Substitutions in an antibody Fv modelled against a Phenylobacterium glutaredoxin

A histidine, able both to hydrogen-bond and to lie against nonpolar side chains, sat on a helix at the site studied on this glutaredoxin from Phenylobacterium sp. Loops of mostly small or hydrophobic residues flanked it. All structures and binding effects described here were inferred by computation, and none was observed in an experiment.

Target sequence: MLVDFILLCEGMLDKMGEKMKVEIYSIPNCAACKKAKALAENKGHNVDYKVLGVDFTHLEMAKKFPKAVSVPQIVVDGEHIGGYVELEKLLK

Starting Fv: VH: QVQLKQSGPGLVQPSQSLSITCTVSGFSLTNNEVHWVRQSPGKGLEWLGLILFGGRTYYSPAFISRLSISEDNSKSQVFFKMNSLQADDTAIYFCARVSSGGLGGAMDYWGQGTSVTVSS VL: DIVMTQSQKFMSTTVGDRVSITCKASQNGDFLVAWYQQKPGQSPKLLIYSDSRRYTGVPDRFTGSGSGTDFTLTISNMQSEDLADYFCQQVDDKYRYTFGGGTKLEIK

Structure prediction before any mutation:
Amino acid sequence: MLVDFILLCEGMLDKMGEKMKVEIYSIPNCAACKKAKALAENKGHNVDYKVLGVDFTHLEMAKKFPKAVSVPQIVVDGEHIGGYVELEKLLK
Amino acid sequence: QVQLKQSGPGLVQPSQSLSITCTVSGFSLTNNEVHWVRQSPGKGLEWLGLILFGGRTYYSPAFISRLSISEDNSKSQVFFKMNSLQADDTAIYFCARVSSGGLGGAMDYWGQGTSVTVSS
Amino acid sequence: DIVMTQSQKFMSTTVGDRVSITCKASQNGDFLVAWYQQKPGQSPKLLIYSDSRRYTGVPDRFTGSGSGTDFTLTISNMQSEDLADYFCQQVDDKYRYTFGGGTKLEIK
């Protein structure tokens, strides 16, 4: 009865999925950027895939990610988490 | 080792076109930007334009009507063409790399420059 | 366009001095500042990017500072190899980049 209710809630959460907004700051022809996009999409998240020179600039990159030296840079539900390795850990 | 090597003619007649090839090594045009800048005694350094990965270009408004930048990624080459040269286009023309993932859009490696004289 | 003005075209200095080169933007706005060194017959070399970040291999005697419209490149303990032309550059979000007119450091 209590155990059945807990299992039902877990099943409903799994079915509804915890959709997160995943923003990926990228460039074309970036393997890690493409892997990040595929990982987030395969897990059912909302992906906003941003491309330097099209969707954002060097100015925006420097202001949002002052310590970054590479792409991808990934923001999940408004929180900067790092790159592909950090996303993989978060979504596994 | 990152290098940008420039070629092209140094003497151009008025109203003719300037063509410069920037051959890059030690980095990929698919992951980096190439910008063009000229330097003259009267005007100093002037930004002319750039080419992004995938061939998207941005040009300075002052040059957009007569400037064309293109690339051949298989040859690691960027091509600069400027039409209708006049005497005040006499300058040293540079190509320069901008890293896509950092450095705030600053130009970290420069070609050796192409000295261009527009003679009457 | 944002005009970058380096009001001192020439500055006289001596080895060991602290030198400050200024660069003023014509308007307040969203942009980054880079600084370049250029010696005669050479291409410019990057010193400072994103206002105050030192490029790899640049000696720590080079410091970038400033905000708003007023930016400064400072050379502490000036060395003879630092005699060169210095240029600021703004990097905006509209691809309308502009350079300062340059400042030449000379031995006094």

Binder residues carry the prefix H: or L: for the heavy or light chain, and target residues carry none. Numbering is sequential along each chain and follows no antibody scheme.

At the start, the histidine, H58, was hydrogen-bonded to H:E33 and touched H:V98. The heavy chain also reached the loops at I27–N29, L52–V54 and S70. The light chain lay against L59 and A62, with a salt bridge from L:D30 to K63 and a hydrogen bond from L:R53 to the P66 backbone. Each candidate was built on the reference, the best design up to that point, and replaced it only if predicted to be better.

According to the prediction, H:F53D + H:V98L + H:G102Y + L:F31I made the binder worse at holding the target. In CDR-H2, aspartate gained a hydrogen bond to N29 but gave up the phenylalanine's contact with I27, P28 and L52. The new tyrosine reached V69, while L:D93 left T57 and L59. No single substitution could be blamed.

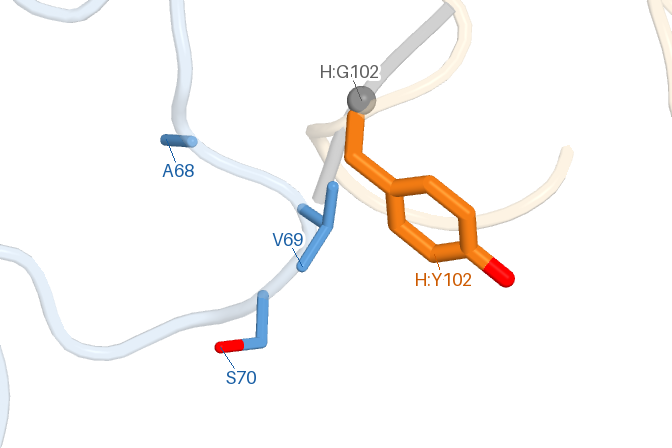
H:G102Y near target A68, V69 and S70, with the old side chain gray, the new one orange and target residues blue, as in all close-ups. These views use one predicted model apiece and draw its polar contacts as dashes; the description keeps to bonds found in a majority of the models.

In modelled binding, H:N31S + H:L52M + H:V98L + H:S100T underperformed the reference. Methionine only grazed G53, where leucine had rested, and serine drew back from P28 and N29. Threonine added L52 to its contact with I27, and H:L98 stayed against H58. The looser fit at G53 may have contributed.

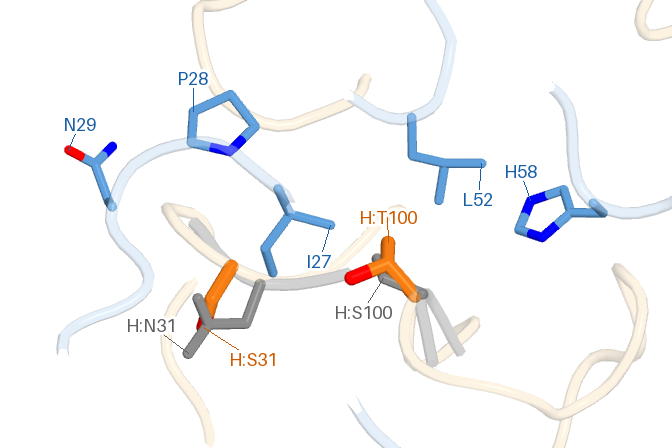
H:S100T and H:N31S with target I27, P28, N29, L52 and H58.

For H:R56L, the computed reading was probably no real difference in affinity, and it was not kept. The CDR-H2 arginine had lain against V54, whereas leucine just brushed G53 and V54. Neither that contact nor the positive charge seemed to matter much.

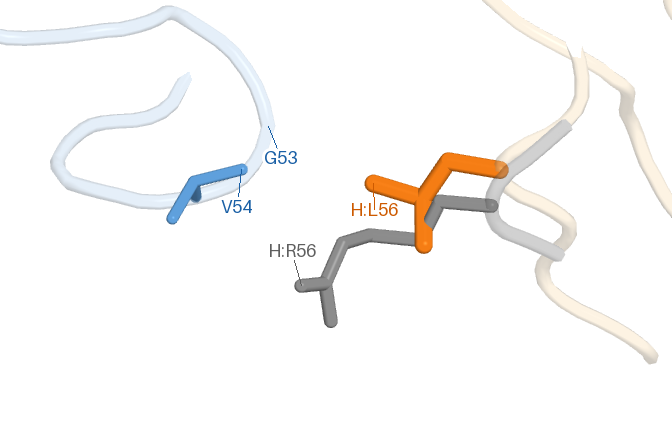
H:R56L beside target G53 and V54.

H:G101V was predicted to leave the binder better able to bind, and it became the reference. The CDR-H3 glycine had made a backbone-to-backbone hydrogen bond with S70. Valine instead set a compact hydrophobic side chain against V69, S70 and V71. Covering this largely nonpolar loop apparently outweighed the loss of that bond and of the contact between H:F53 and I27.

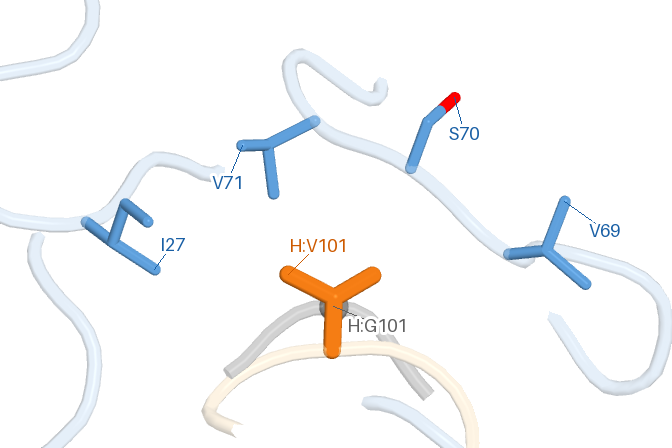
H:G101V with target I27, V69, S70 and V71.

The prediction for H:L52T was a weaker hold on the target. Leucine had covered G53, but the shorter, more polar threonine kept no lasting contact. A glycine leaves its backbone exposed, and threonine probably lacked the reach to cover it. A new contact between H:V101 and A68 did not compensate.

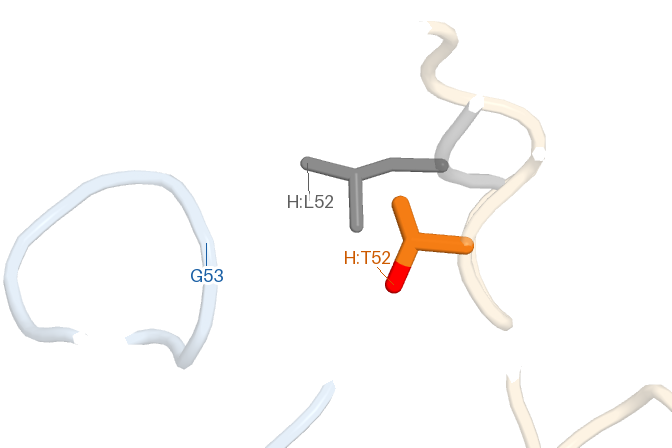
H:L52T near target G53.

H:N31M + H:G102Y + L:R53W + L:Y95T fell far short of the reference in predicted binding. Methionine reached I27, S70 and V71, and tyrosine met V69. However, the light chain lost both the arginine's bond to P66 and the CDR-L3 tyrosine's contact with T57, while H:L52 left G53 and H:V98 left H58. The added bulk may have displaced the binder from its existing footholds.

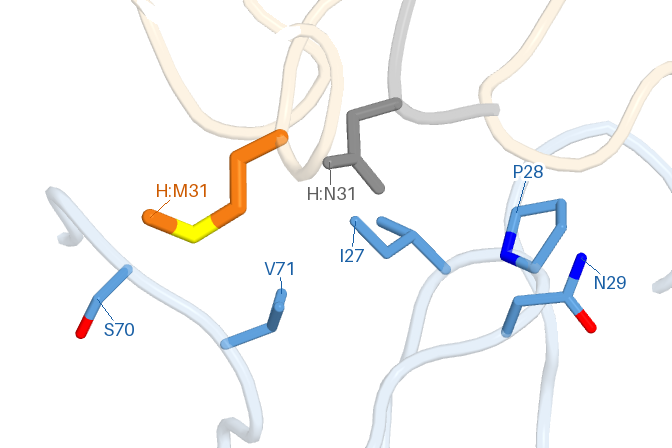
H:N31M with target I27, P28, N29, S70 and V71.

H:T30W + H:F53T came out as a probable gain in affinity, and both were carried forward. Tryptophan in CDR-H1 only skimmed I27, P28 and N29. Threonine kept the phenylalanine's contact with P28, and L:Y95 gained one with G53. An aromatic ring thus seemed unnecessary at H:53, but these small shifts did not clearly explain the gain.

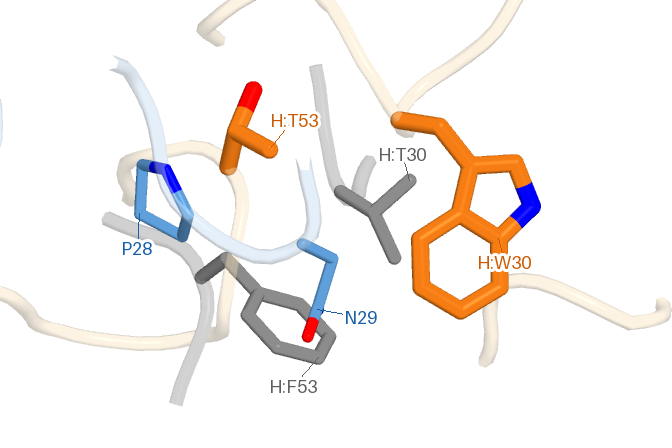
H:F53T and H:T30W beside target P28 and N29.

H:S100T + H:G105N + L:L32W + L:Y95H was expected to leave the binder much less able to bind. The original residues had faced I27, H58, L59, G53 and T57, but the candidate could not be placed reliably, so its contacts were unknown. Crowding near the helix was one possible cause.

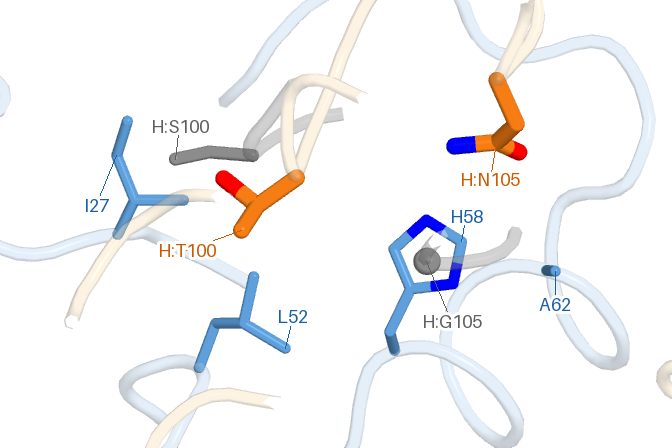
H:S100T and H:G105N, with target I27, L52, H58 and A62 drawn.

By the prediction, H:N31A + H:V101L + H:G102Y + L:Y95F held the target far less well. Leucine kept the valine's contacts and added I27, which H:S100 lost. Phenylalanine preserved the contacts with G53 and T57, and H:Y102 again met V69. Every candidate with that tyrosine had fared badly, hinting at too much bulk in CDR-H3, although it was never tested alone.

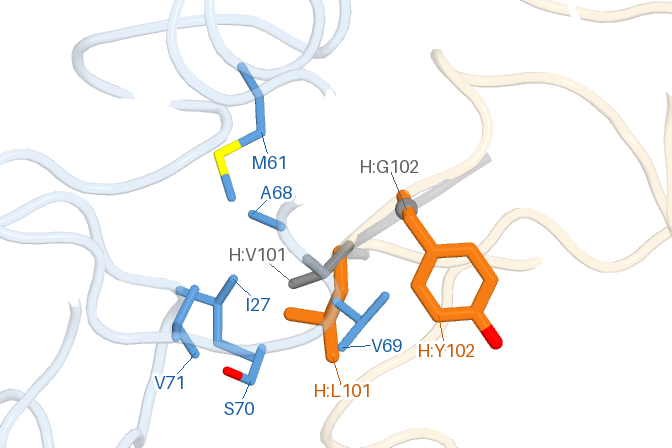
H:V101L and H:G102Y with target I27, M61, A68, V69, S70 and V71.

Computed binding for H:L52I + L:Y95I trailed the reference by a wide margin. The heavy-chain isoleucine shifted from G53 to P28, and the light-chain one lost G53 and only grazed T57. Both residues that had covered G53 therefore left it, suggesting that shape and reach counted here as well as hydrophobicity.

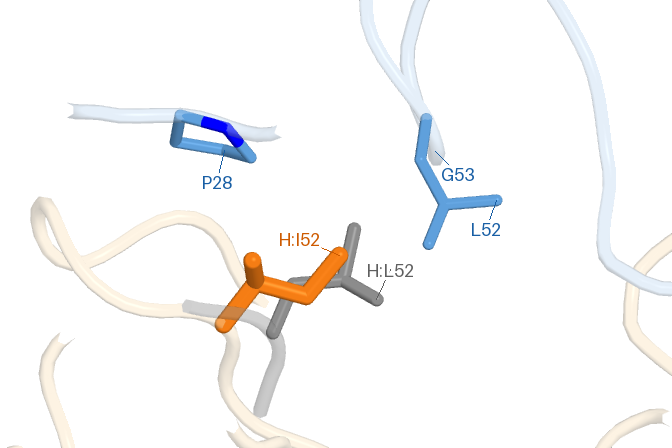
H:L52I with target P28, L52 and G53.

L:F31I probably made no real difference to modelled affinity and was not adopted. Both side chains only brushed L59 from CDR-L1, and isoleucine also skimmed K63. L:L32 gained A62 while L:D93 lost T57 and L59, so the aspartate's contacts appeared dispensable or easily offset.

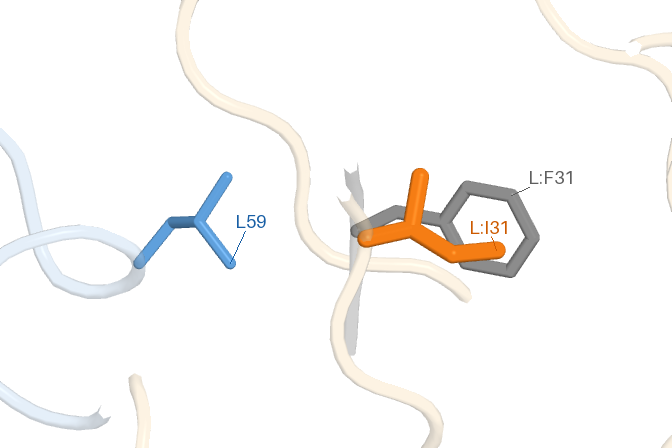
L:F31I beside target L59.

H:R56K + H:V101R + H:G104S + L:R53N was predicted to leave the binder far less able to bind. Arginine at H:101 abandoned V69, S70 and V71 for I27, and asparagine lost the bond to P66. New hydrogen bonds, from H:K56 to the G53 backbone and from the H:G105 backbone to H58, did not make up for this. A long, charged side chain plausibly suited the nonpolar loop poorly.

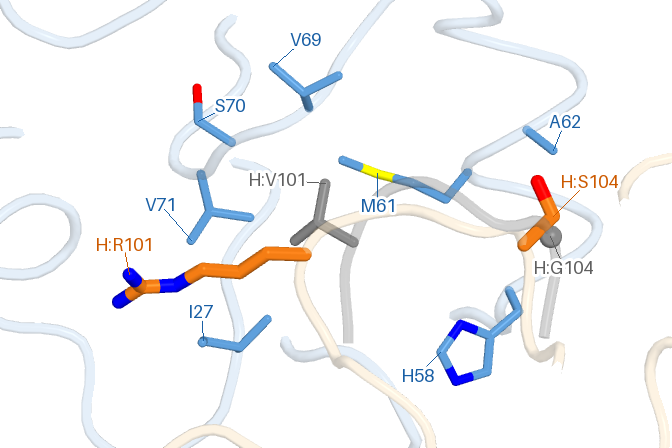
H:V101R and H:G104S with target I27, H58, M61, A62, V69, S70 and V71.

The model had H:T53E + L:D30N holding the target less well than the reference. Glutamate still touched P28, but neutral asparagine lay against L59 and gave up the salt bridge to K63. L:Y95 gained a hydrogen bond to H58. The lost charge pair was a likely cost, though an acid beside the proline may also have hurt.

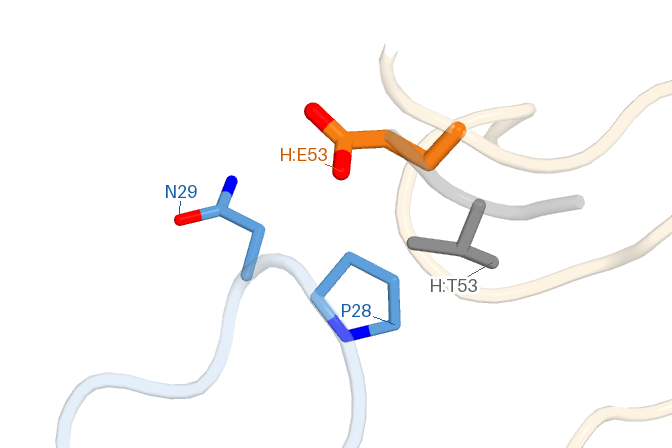
H:T53E beside target P28 and N29.

H:Y58H + H:V98T + H:G105E + L:S50K greatly underperformed the reference in predicted binding. Histidine lost the tyrosine's hydrogen bond to the G53 backbone. Threonine loosened the contact with H58, and glutamate found no stable partner where glycine had skimmed that histidine. Lysine reached A62, apparently a poor exchange for these losses.

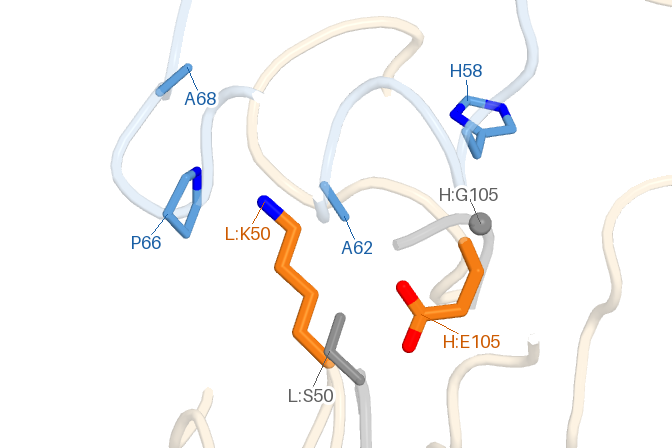
L:S50K and H:G105E with target H58, A62, P66 and A68.

The computed reading on H:L52F + H:G54N + H:S99N + H:G102S was a probable gain in affinity, and all four entered the reference. Where leucine had covered G53, phenylalanine spanned P28, L52, G53 and H58. H:N54 settled against P28, while H:N99 and H:S102 remained marginal to the interface. H:V101 exchanged V71 for M61. The broad ring linking both loops to the helix was the most plausible contributor, but it was not isolated.

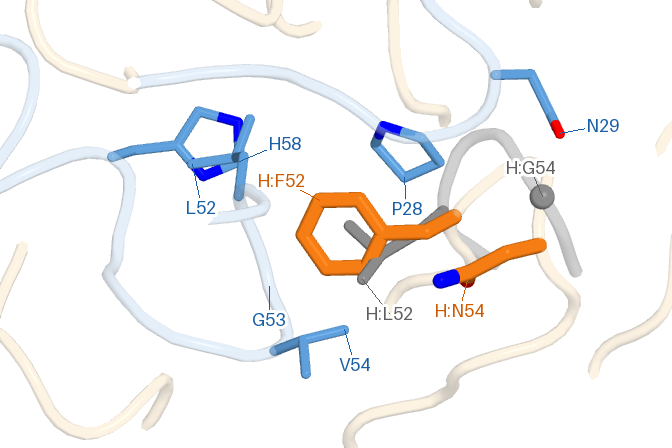
H:L52F and H:G54N with target P28, N29, L52, G53, V54 and H58.

H:S100V was expected to leave the binder far less able to bind. Valine kept the serine's contact with I27 and added L52, but H:F52 lost P28, L52 and H58. The branched side chain seemed to compete with the ring for space. Threonine, similarly branched, had also appeared only in losing candidates, even before that ring was present, so the position probably had little room.

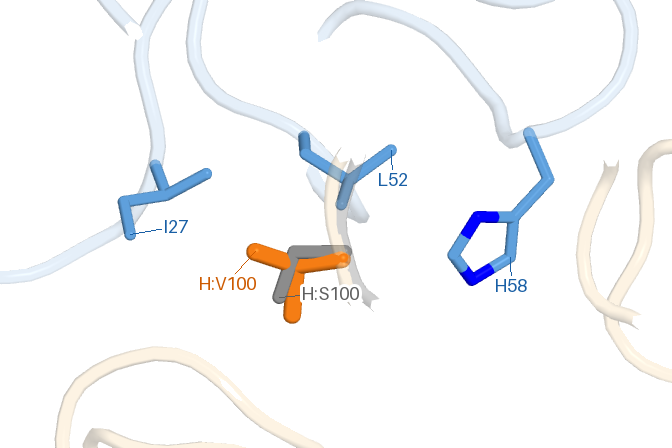
H:S100V with target I27, L52 and H58.

According to the prediction, L:F31Q loosened the binder's hold. Glutamine still grazed L59 but no longer K63. Several neighbours shifted, with H:F52 leaving H58 and H:V101 trading M61 for V71. Since isoleucine had been tolerated earlier, hydrophobic character here may have helped seat the binder, though the direct contacts explained little.

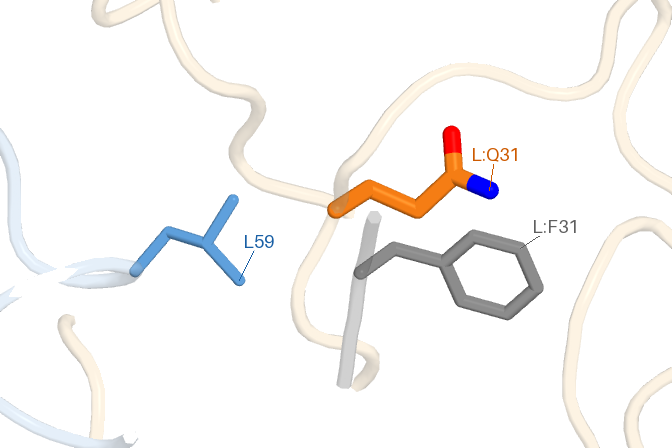
L:F31Q beside target L59.

Modelled binding for H:W30D + H:V98Q + H:N99Q + L:Y97N fell below the reference. Aspartate hydrogen-bonded to N29, where tryptophan had by then come to rest, and H:Q98 added a hydrogen bond to H58. L:N97 lost the tyrosine's faint contact with that histidine. The new bonds may not have repaid the cost of stripping water from polar groups.

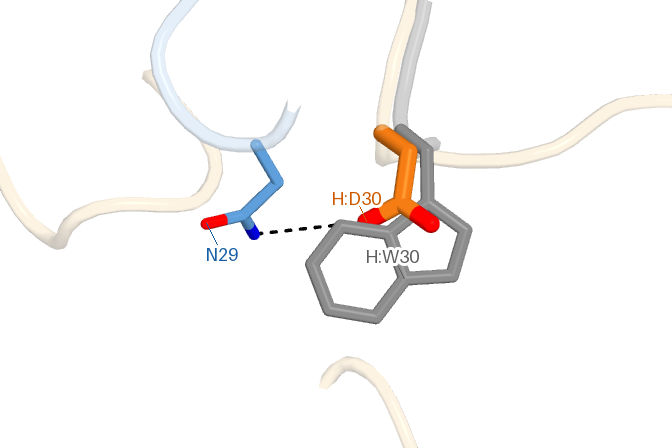
H:W30D beside target N29.

The best design overall combined H:T30W + H:L52F + H:F53T + H:G54N + H:S99N + H:G101V + H:G102S. It was predicted to bind far better than the starting Fv, with a confidently modelled interface.

Final Fv: VH: QVQLKQSGPGLVQPSQSLSITCTVSGFSLWNNEVHWVRQSPGKGLEWLGLIFTNGRTYYSPAFISRLSISEDNSKSQVFFKMNSLQADDTAIYFCARVNSVSLGGAMDYWGQGTSVTVSS VL: DIVMTQSQKFMSTTVGDRVSITCKASQNGDFLVAWYQQKPGQSPKLLIYSDSRRYTGVPDRFTGSGSGTDFTLTISNMQSEDLADYFCQQVDDKYRYTFGGGTKLEIK

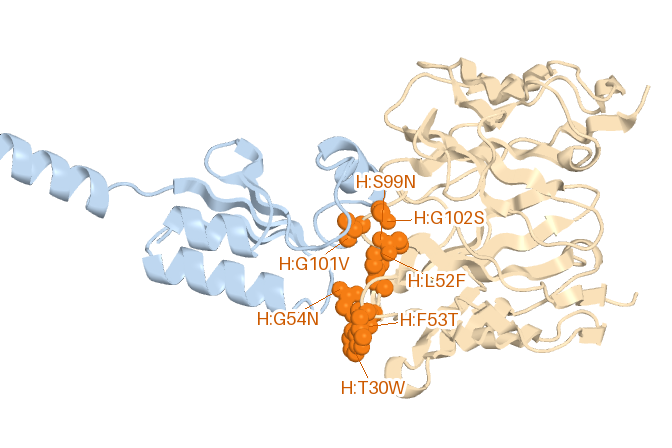
The final complex, with the target pale blue, the binder pale orange and side chains that differ from the start shown as orange spheres.

The predictions favored nonpolar side chains of the right shape on the target's loops. The clearest case was valine at H:101, which ended up against M61 and A68–S70. The best design also placed phenylalanine at H:52 across P28, L52, G53 and H58, small serine at H:100 against I27, and tryptophan at H:30 against N29. Around H58 it kept H:E33 and L:Y95 as hydrogen-bond partners and H:V98 as a nonpolar neighbour, while L:L32 covered L59 and K63. The polar anchors that seemed worth retaining were H:Y58 to the G53 backbone, L:R53 to the P66 backbone and L:D30 to K63, although none was tested alone.

Single substitutions argued against valine at H:100, threonine at H:52 and glutamine at L:31, whereas leucine at H:56 and isoleucine at L:31 were tolerated. With less certainty, combined substitutions argued against tyrosine at H:102, longer residues at H:101, acids at H:53, and replacing H:V98, H:G105 or L:Y95. Extra contacts or hydrogen bonds were not enough in themselves to improve predicted binding, especially when they came at the expense of an existing fit.